# Designing an antibody Fv against peptidyl-prolyl cis-trans isomerase C

Target, peptidyl-prolyl cis-trans isomerase C: MARASARHILVKTREEAEKLKQRLEKGEDFAVLAKKYSLCPSKKQGGDLGEFGPGQMVKAFDDVVFKKALLTIHGPVKTRFGFHLIQTLYRS

Starting Fv, numbered sequentially along each chain: VH: EVQLQQSGAELVKPGASVKLSCTASGFTNTKVYYHWVKQRPEQGLEWIGRIYPADGDTKYDPKFQGKATITADTSSNSAYLQLSSLTSEDTAVYYCSRALVLSDKNYWGQGTLVTVSA VL: DIQMTQSPSSLSASLGGKVTITCKASQDIKKELAWYQHKPGKGPRLLIHYASSLQPGIPSRFSGSGSGRDYSFSISNLEPEDIATYYCLQSYKGSTFGGGTKLEIK

Computed backbone of the complex, before any changes:
């Protein structure tokens, strides 16, 4: 079965997510920004969500992880949780 | 499919403690929530609390603070509910559930009956 | 603490009919509300998440709506297997079940 590993940063507004994306594009550390700003409990692990299969996460998130380019920072992606910046690390 | 197996029924005396277990089959992903839920006979469901095993963070309904302790063991893919100072009010079926932190799905165990009797 | 007031506490309805159950939260819960079906001897079954989204495999005769503090859940075309107790659950801050609604079908 297909599996993927991803990390993310979750914030409340699109504006916050856009600002963080610009900081990531300028070379700031993803895990550091996740620990500082993310609203998800995964923040304490640098935004790492571990491994999961297709359809296990909310659809908009799932679509990025299983359909979009690896290692690229995607987002802002809106879900019912807020706005995500997502990086898929591996896909099998 | 994810399955949750809960420990067997308990018959315990007032004043004692009991520890219930909930074991997930399959992956060892720790970025999940385990929840515990209580149902007394002829009563509704009550949320007790939850744990995030990746760092051990817990949250409890205030009604259960001091009564319930939720722990997890990531190596056994398990969560636990300990109930202390048992009284007849603790006689209930206890359910666990598990979900990934960004999921719309969850999975439930079969329930564990705890009977507190002198 | 967020309190959930679920109404009614019990219902009796005819096969093929429709019922509506409501939950009111003590504060805005941002649609972080689920509806569960619970039958004796089984674990709770999640029907609807995020106020209105059906879980996979749940028939479309189940529906939910609402926002803010006010939420409703309906079952149309009632079938015998719908005999159960139904609960709302808020998950915005901690979690709180509503008091439940016991559904009987005549």
């Amino acid at each position: 079965m297909a599996r993927a590993s991803a990390r993310h940063i979750l914030v409340k507004t699109r504006e916050e997510a856009e600002k963080l994306k610009q900081r990531l594009e300028k070379g700031e550390d993803f895990a550091v920004l996740a620990k500082k700003y993310s609203l998800c409990p995964s923040k304490k692990q640098g935004g790492d969500l571990g491994e999961f299969g297709p359809g296990q996460m909310v659809k908009a998130f799932d679509d990025v992880v299983f359909k979009k380019a690896l290692l690229t920072i995607h987002g802002p992606v809106k879900t019912r949780f807020g706005f995500h910046l997502i990086q898929t690390l591996y896909r099998s | 499919e994810v399955q949750l197996q809960q420990s067997g029924a308990e018959l315990v005396k007032p004043g004692a403690s009991v520890k219930l277990s909930c074991t997930a089959s399959g992956f060892t992903n720790t970025k999940v929530y385990y929840h515990w839920v209580k149902q007394r006979p002829e009563q509704g469901l009550e949320w007790i609390g939850r744990i995030y095993p990746a760092d051990g963070d817990t949250k409890y309904d205030p009604k259960f603070q001091g009564k319930a302790t939720i722990t997890a063991d990531t190596s056994s893919n398990s969560a636990y509910l300990q109930l202390s100072s048992l009284t007849s009010e603790d006689t209930a079926v206890y359910y666990c559930s598990r979900a990934l932190v960004l999921s719309d799905k969850n999975y439930w165990g079969q329930g564990t009956l705890v009977t507190v009797s002198a | 603490d967020i309190q959930m007031t679920q109404s009614p506490s019990s219902l009796s309805a005819s096969l093929g009919g429709k019922v509506t159950i409501t939950c009111k939260a003590s504060q805005d819960i941002k649609k972080e509300l689920a509806w569960y079906q619970h039958k004796p001897g089984k674990g709770p079954r999640l029907l609807i998440h995020y106020a209105s989204s059906l879980q996979p495999g749940i028939p479309s005769r189940f529906s939910g709506s609402g926002s803010g503090r006010d939420y409703s859940f309906s079952i149309s075309n009632l079938e015998p297997e719908d005999i159960a107790t139904y609960y709302c659950l808020q998950s915005y801050k901690g979690s709180t079940f509503g008091g439940g609604t016991k559904l009987e079908i005549k």

All structures and binding effects here were computed, not measured.

## CDR-H3 and CDR-H1

In trial 1, VH Lys31Arg, Leu100Gly and Leu102Ser gave far worse predicted binding than the starting design, the first running best. VH Leu102 had occupied a largely hydrophobic target pocket formed by His8, Leu49, Met57, Phe61, Phe81 and His84. VH Leu100 had rested against target Gln56 and Met57, while VH Lys31 had formed a salt bridge with target Asp48. The variant could not be placed reliably, plausibly because glycine and serine supplied too little nonpolar surface.

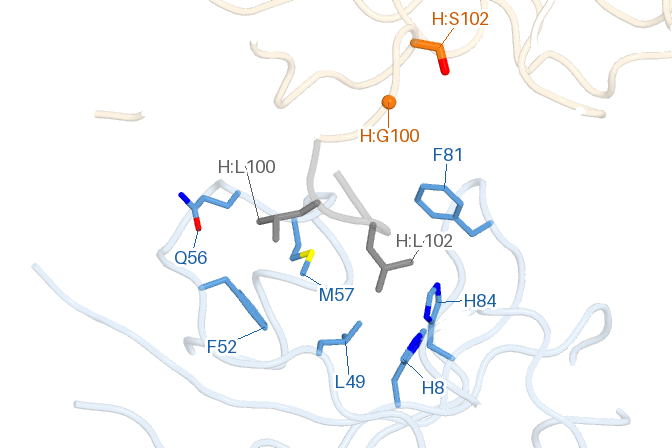
VH Leu102Ser and Leu100Gly overlaid on the earlier pose, with old side chains gray, new ones orange, and target residues including Met57 and Phe81 blue. Throughout, dashed lines are the polar contacts of just the one model drawn; the discussion ignores those that don't recur across predictions.

The binder bearing VH Val101Trp, Leu102Trp and Asp104Ile, in trial 2, was predicted to stick far worse than the running best. VH Val101 had only grazed the target, and VH Asp104 had paired with target Arg80. No dependable complex emerged; the tryptophans may have crowded the pocket, and isoleucine could not form a salt bridge.

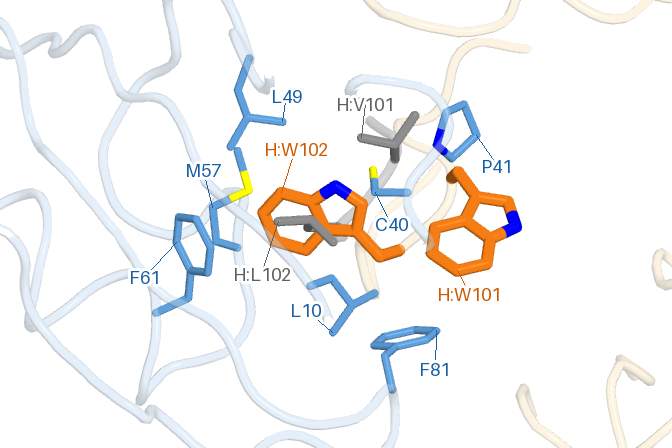
VH Leu102Trp and Val101Trp with target Cys40, Leu49 and Phe61.

In trial 3, modelled engagement by the VH Phe27Leu, Asn29Thr and Asp104Glu variant waned sharply. VH Phe27 had lain against target Arg3, and VH Asn29 had hydrogen-bonded to the backbone of target Leu49 and Glu51. The new geometry was uncertain, but even these conservative substitutions could have misaligned polar groups.

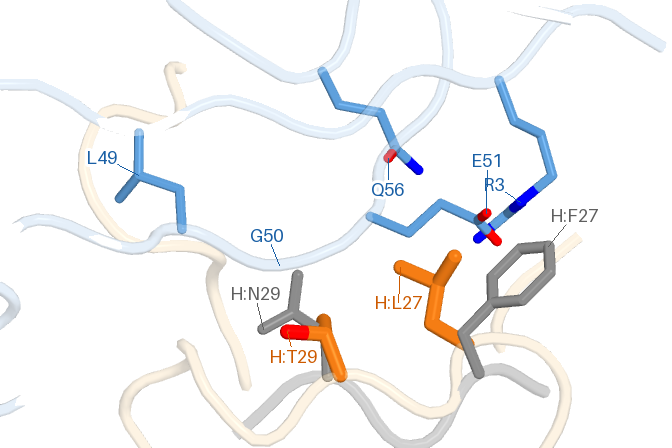
VH Phe27Leu and Asn29Thr near target Arg3, Leu49 and Glu51.

Trial 4's set, VH Asn29Ser, Leu102Arg and Ser103Arg, was predicted to underperform the running best badly. VH Ser103 had hydrogen-bonded to the backbone of target Gln56. No trustworthy structure resulted, though burying arginine's charge in the pocket would probably have been costly.

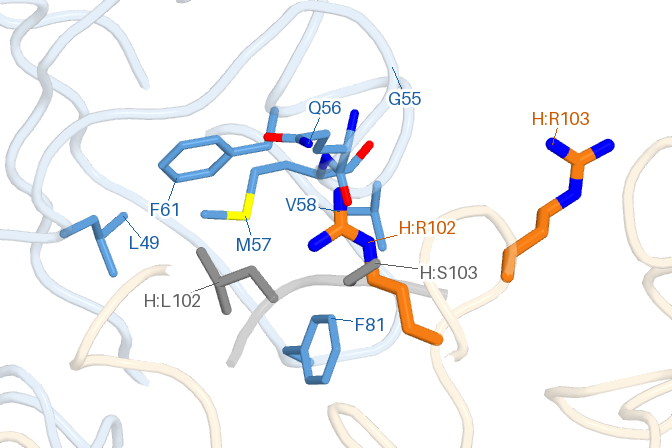
VH Leu102Arg and Ser103Arg overlaid on the earlier pose beside target Gln56, Met57 and Phe61.

With VH Asn29Val, Leu102Val and Ser103Gln in place for trial 5, computed binding fell steeply. The arrangement was unresolved, but valine lacked asparagine's hydrogen-bonding amide at VH 29 and leucine's reach at VH 102.

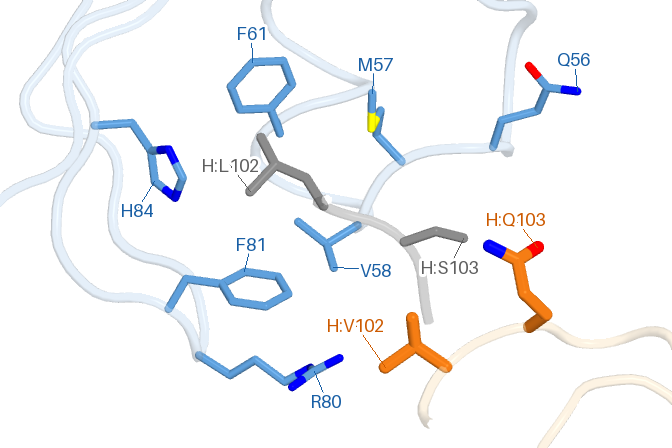
VH Leu102Val and Ser103Gln overlaid on the earlier pose beside target Gln56, Phe61 and Phe81.

## CDR-H2 and the VL contacts

Versus the running best, trial 6's VH Asp55Glu, VH Asp104Ala and VL Glu32Pro variant was expected to bind far worse. VH Asp55 had formed a salt bridge with target Lys44, while VH Asp104 and VL Glu32 had both paired with target Arg80. Removing that arginine's acidic partners was a plausible cause, although no reliable model was available.

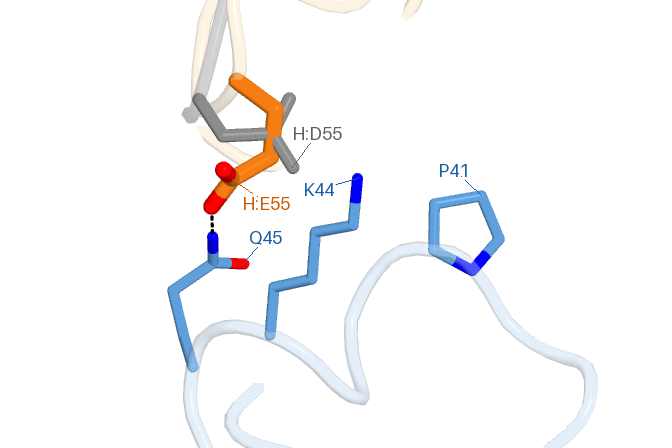
VH Asp55Glu beside target Pro41, Lys44 and Gln45.

The binder bearing VH Tyr52Arg, VH Asp55Pro and VL Tyr50Trp, in trial 7, was predicted to hold far less well. VH Tyr52 had covered target Pro41 and hydrogen-bonded to target Gln45 and the Ser42 backbone; VL Tyr50 had leaned on target Arg80. The variant's placement was doubtful. Adding positive charge while removing an acid near target Lys44 may have hurt.

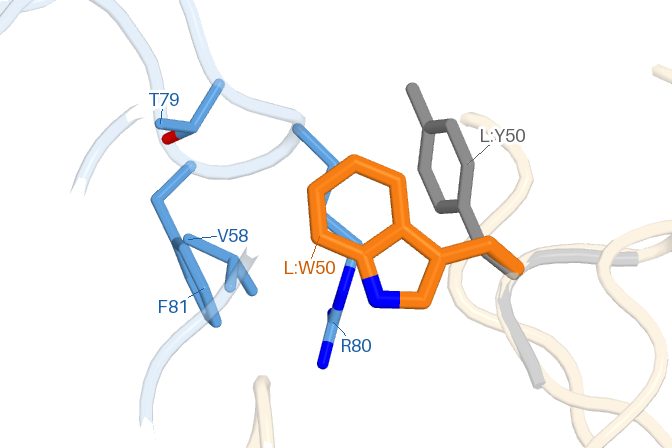
VL Tyr50Trp overlaid on the earlier pose near target Arg80 and Phe81.

In trial 8, predicted engagement by the VH Phe27Gln, Asp55His and Leu100Gln variant weakened greatly. VH Gln27 merely brushed target Arg3, VH His55 touched target Lys44 without the salt bridge, and VH Gln100 kept contact with target Met57 but not Gln56. The unchanged VH Tyr52 also lost its hydrogen bonds, suggesting that the damage spread beyond the substituted positions.

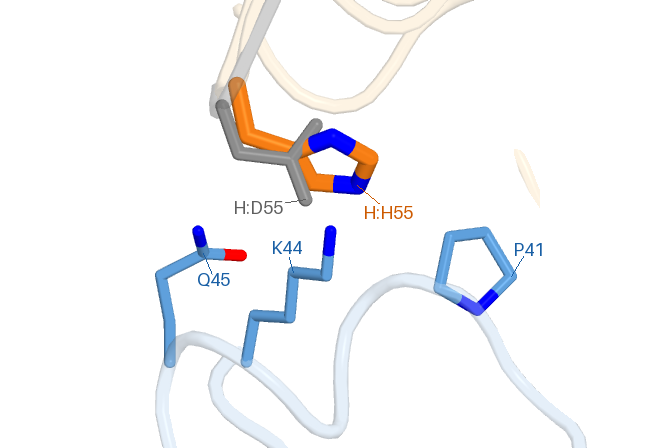
VH Asp55His beside target Pro41, Lys44 and Gln45.

## The CDR-H3 tip and the patch around target Pro41

Trial 9's set, VH Asn29Val, Tyr52Gln and Leu102Ile, fell far behind the running best in predicted binding. No credible complex formed in the modelling. Isoleucine preserved hydrophobic bulk for the pocket, so losing the VH Asn29 amide or the VH Tyr52 ring may have mattered more.

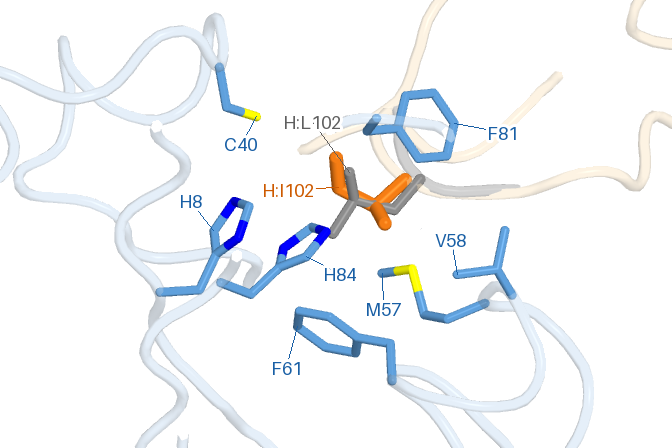
VH Leu102Ile among target His8, Met57, Phe61 and Phe81.

With VH Tyr52Leu, VH Leu100Lys and VL Tyr50His in trial 10, computed binding dropped heavily. The new contacts could not be established. Possible costs included losing the VH Tyr52 hydrogen bonds and placing a charge beside target Met57.

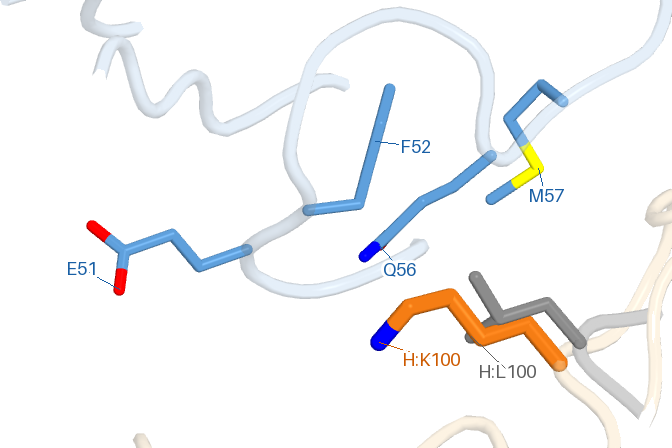
VH Leu100Lys near target Glu51, Gln56 and Met57.

Versus the running best, still the starting design, trial 11's VH Phe27Val, Val101Leu and Leu102Ile variant was predicted to bind better. VH Leu101 settled against target Cys40, Ser42 and Leu49, where valine had made only glancing contact. VH Ile102 retained leucine's pocket contacts and its main-chain hydrogen bond with target Val58. VH Asn29 gained packing against target Gly50, as did VH Tyr52 and Ala54 against target Gln45.

Meanwhile, VH Val27 let go of target Arg3, VH Tyr52 lost its bond to target Ser42, and VH Asp55 stopped packing against target Lys44. Fuller packing at VH 101 plausibly outweighed these losses, though no substitution was tested alone. All three were carried forward.

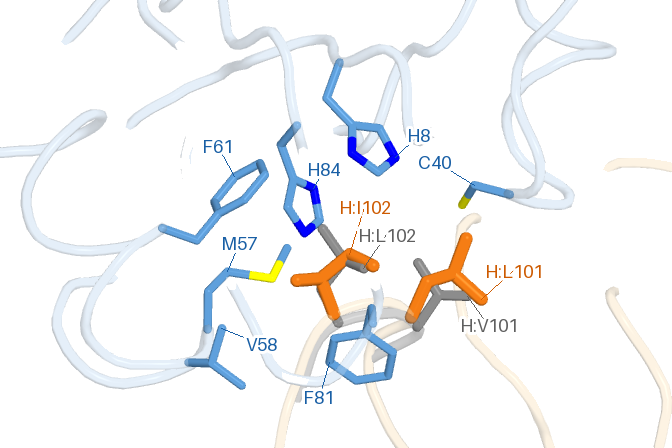
VH Leu102Ile and Val101Leu with target Cys40, Met57, Phe61 and Phe81.

The binder bearing VH Tyr52Thr, VH Lys105Arg and VL Tyr50Gly, in trial 12, was predicted to stick better than the new running best. VH Thr52 kept contact with target Pro41 but relinquished Gln45, which now hydrogen-bonded to the VH Ala54 backbone instead of packing against that residue. VH Arg105 preserved lysine's bond to the target Gly55 backbone, and VL Gly50 made no lasting contact.

Elsewhere, VH Lys31 traded packing against target Asp48 for a bond to its backbone, and VH Asp55 again lay against target Lys44. Smaller side chains may have let the loops settle, but the contacts did not clearly explain the gain. These three substitutions were also kept.

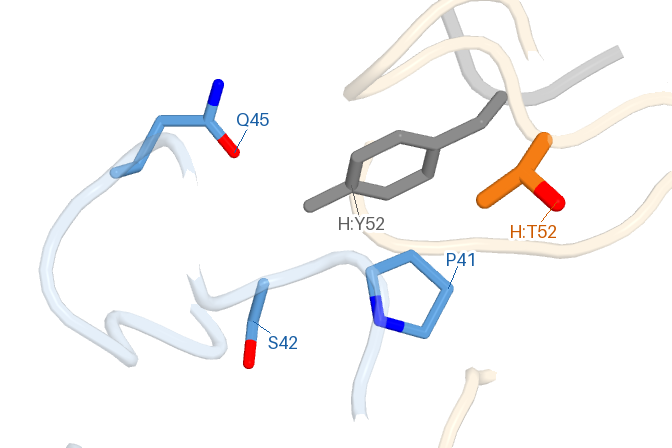
VH Tyr52Thr beside target Pro41, Ser42 and Gln45.

## The pocket and its polar rim

In trial 13, modelled engagement by the VH Tyr33Phe, Asp55Tyr and Ile102Val variant waned. VH Phe33 touched target Pro41 as tyrosine had. VH Tyr55 left target Lys44 but reached Ser42, Gln45 and the Asp48 backbone, while VH Lys31 rearranged its contacts. VH Val102 lost target His8, and VH Leu101 lost target Ser42. Poorer filling of the pocket may have outweighed the gains at the rim.

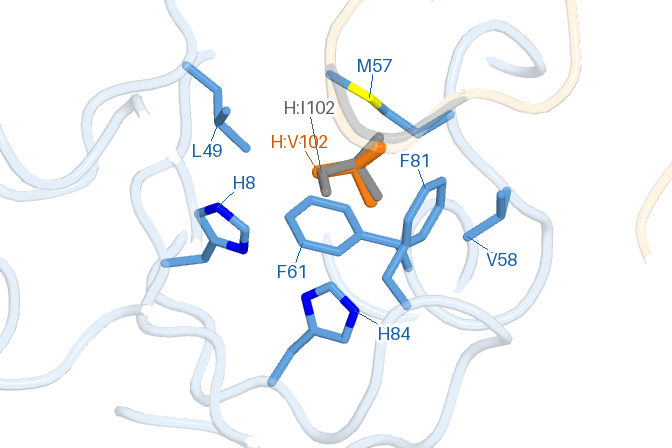
VH Ile102Val among target His8, Leu49, Phe61 and His84.

Trial 14's set, VH Asn29Tyr, Ile102Leu and Asp104Glu, was computed to underperform the running best by a wide margin. Its orientation remained unclear. Leucine had fitted the pocket earlier, so suspicion fell more on disturbing the VH Asn29 hydrogen bonds or lengthening the acid facing target Arg80.

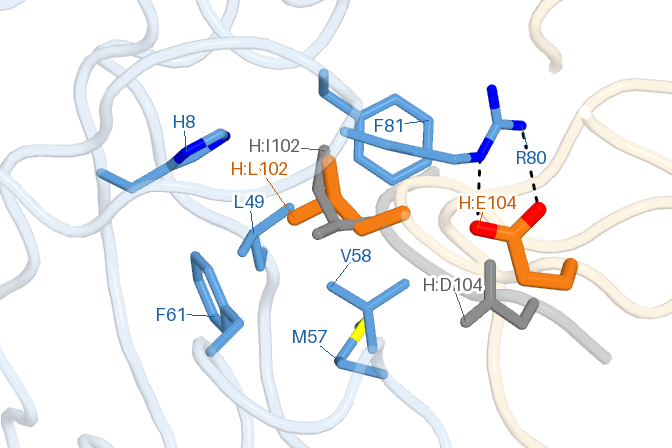
VH Ile102Leu and Asp104Glu with target Val58, Phe61 and Arg80.

With VH Tyr33Phe, Leu100Val and Ile102Met in trial 15, predicted binding fell sharply. There was no convincing structure to inspect. Valine may have reached target Gln56 and Met57 poorly, and flexible methionine may have suited the pocket less than branched isoleucine.

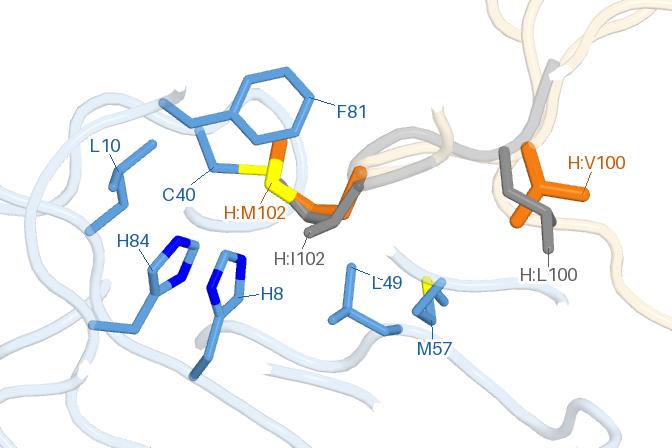
VH Ile102Met and Leu100Val with target His8, Leu49 and Met57.

Versus the running best, trial 16's VH Tyr33Phe, Ile102Leu and Asp104Asn variant was expected to bind worse. Contact lapsed between VH Phe33 and target Pro41, VH Leu102 and target Met57, and VH Leu101 and target Cys40. VH Asn104 offered target Arg80 a hydrogen bond in place of a salt bridge. Looser packing and the missing charge could both have contributed.

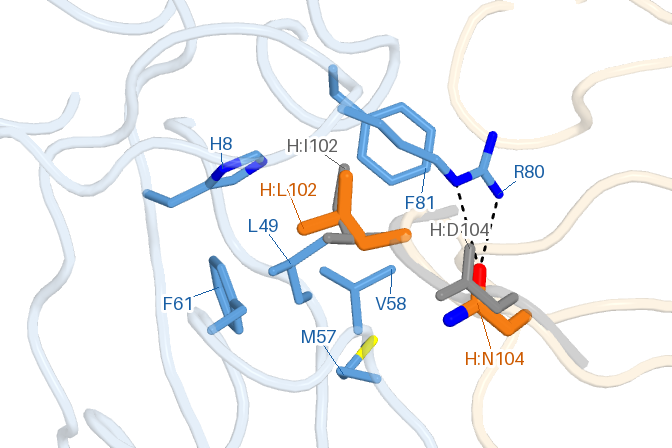
VH Ile102Leu and Asp104Asn with target Met57, Val58 and Arg80.

The binder bearing VH Thr52Gln, Ile102Arg and Arg105Lys, in trial 17, was predicted to stick far worse. It could not be positioned with confidence. Lysine had previously bonded to target Gly55 just as arginine did, so a charge in the pocket was a likelier problem, as in trial 4.

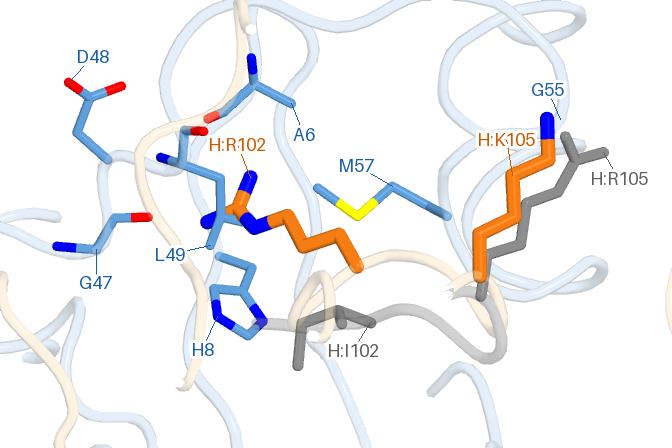
VH Ile102Arg and Arg105Lys overlaid on the earlier pose near target His8, Leu49 and Gly55.

In trial 18, computed engagement by the VH Asp55His, Ser103Tyr and Arg105Lys variant declined steeply. VH Ser103 had bonded to the target Gln56 backbone and, through its own backbone, to target Arg80. The new contacts were uncertain, but tyrosine may have crowded this turn, while histidine removed the acid near target Lys44.

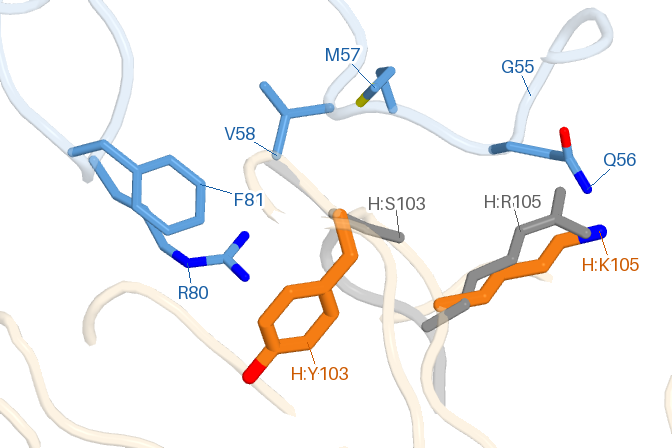
VH Ser103Tyr and Arg105Lys beside target Gly55, Gln56 and Arg80.

## The whole interface

The overall best design came from trial 12 and was predicted to bind far better than the start. It carried VH Phe27Val, Tyr52Thr, Val101Leu, Leu102Ile and Lys105Arg, together with VL Tyr50Gly.

Final Fv: VH: EVQLQQSGAELVKPGASVKLSCTASGVTNTKVYYHWVKQRPEQGLEWIGRITPADGDTKYDPKFQGKATITADTSSNSAYLQLSSLTSEDTAVYYCSRALLISDRNYWGQGTLVTVSA VL: DIQMTQSPSSLSASLGGKVTITCKASQDIKKELAWYQHKPGKGPRLLIHGASSLQPGIPSRFSGSGSGRDYSFSISNLEPEDIATYYCLQSYKGSTFGGGTKLEIK

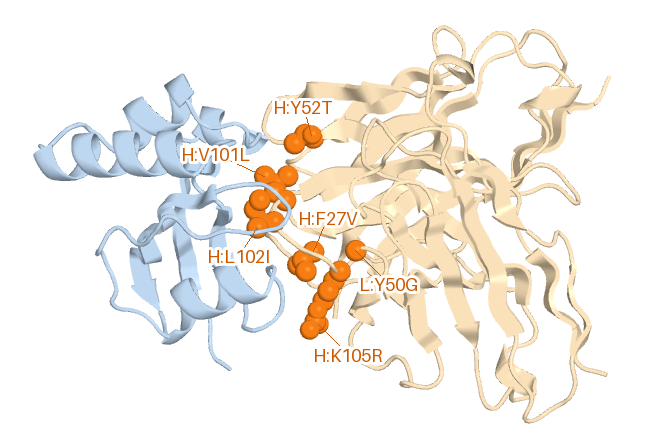
The final complex, with the target pale blue, the binder pale orange and side chains differing from the start as orange spheres.

The predictions favored a branched, hydrophobic CDR-H3 tip: VH Leu100 against target Gln56 and Met57, VH Leu101 against target Cys40 and Leu49, and VH Ile102 in the pocket. Around it, they favored compact polar residues, with VH Asn29 and Ser103 bonding to the target backbone. Complementary charges completed the rim, with VH Lys31 facing target Asp48, VH Asp55 near target Lys44, and VH Asp104 paired with target Arg80. Aromatic rings at VH 27, VH 52 and VL 50 were dispensable in the combinations retained.

Because substitutions always came in groups, each positional preference remained an inference. Within that limit, the predictions argued against small, charged or very bulky residues at VH 102, against shorter or polar ones at VH 100, and against replacing VH Asn29, Asp55, Ser103 or Asp104, even with a close chemical relative where one was tried.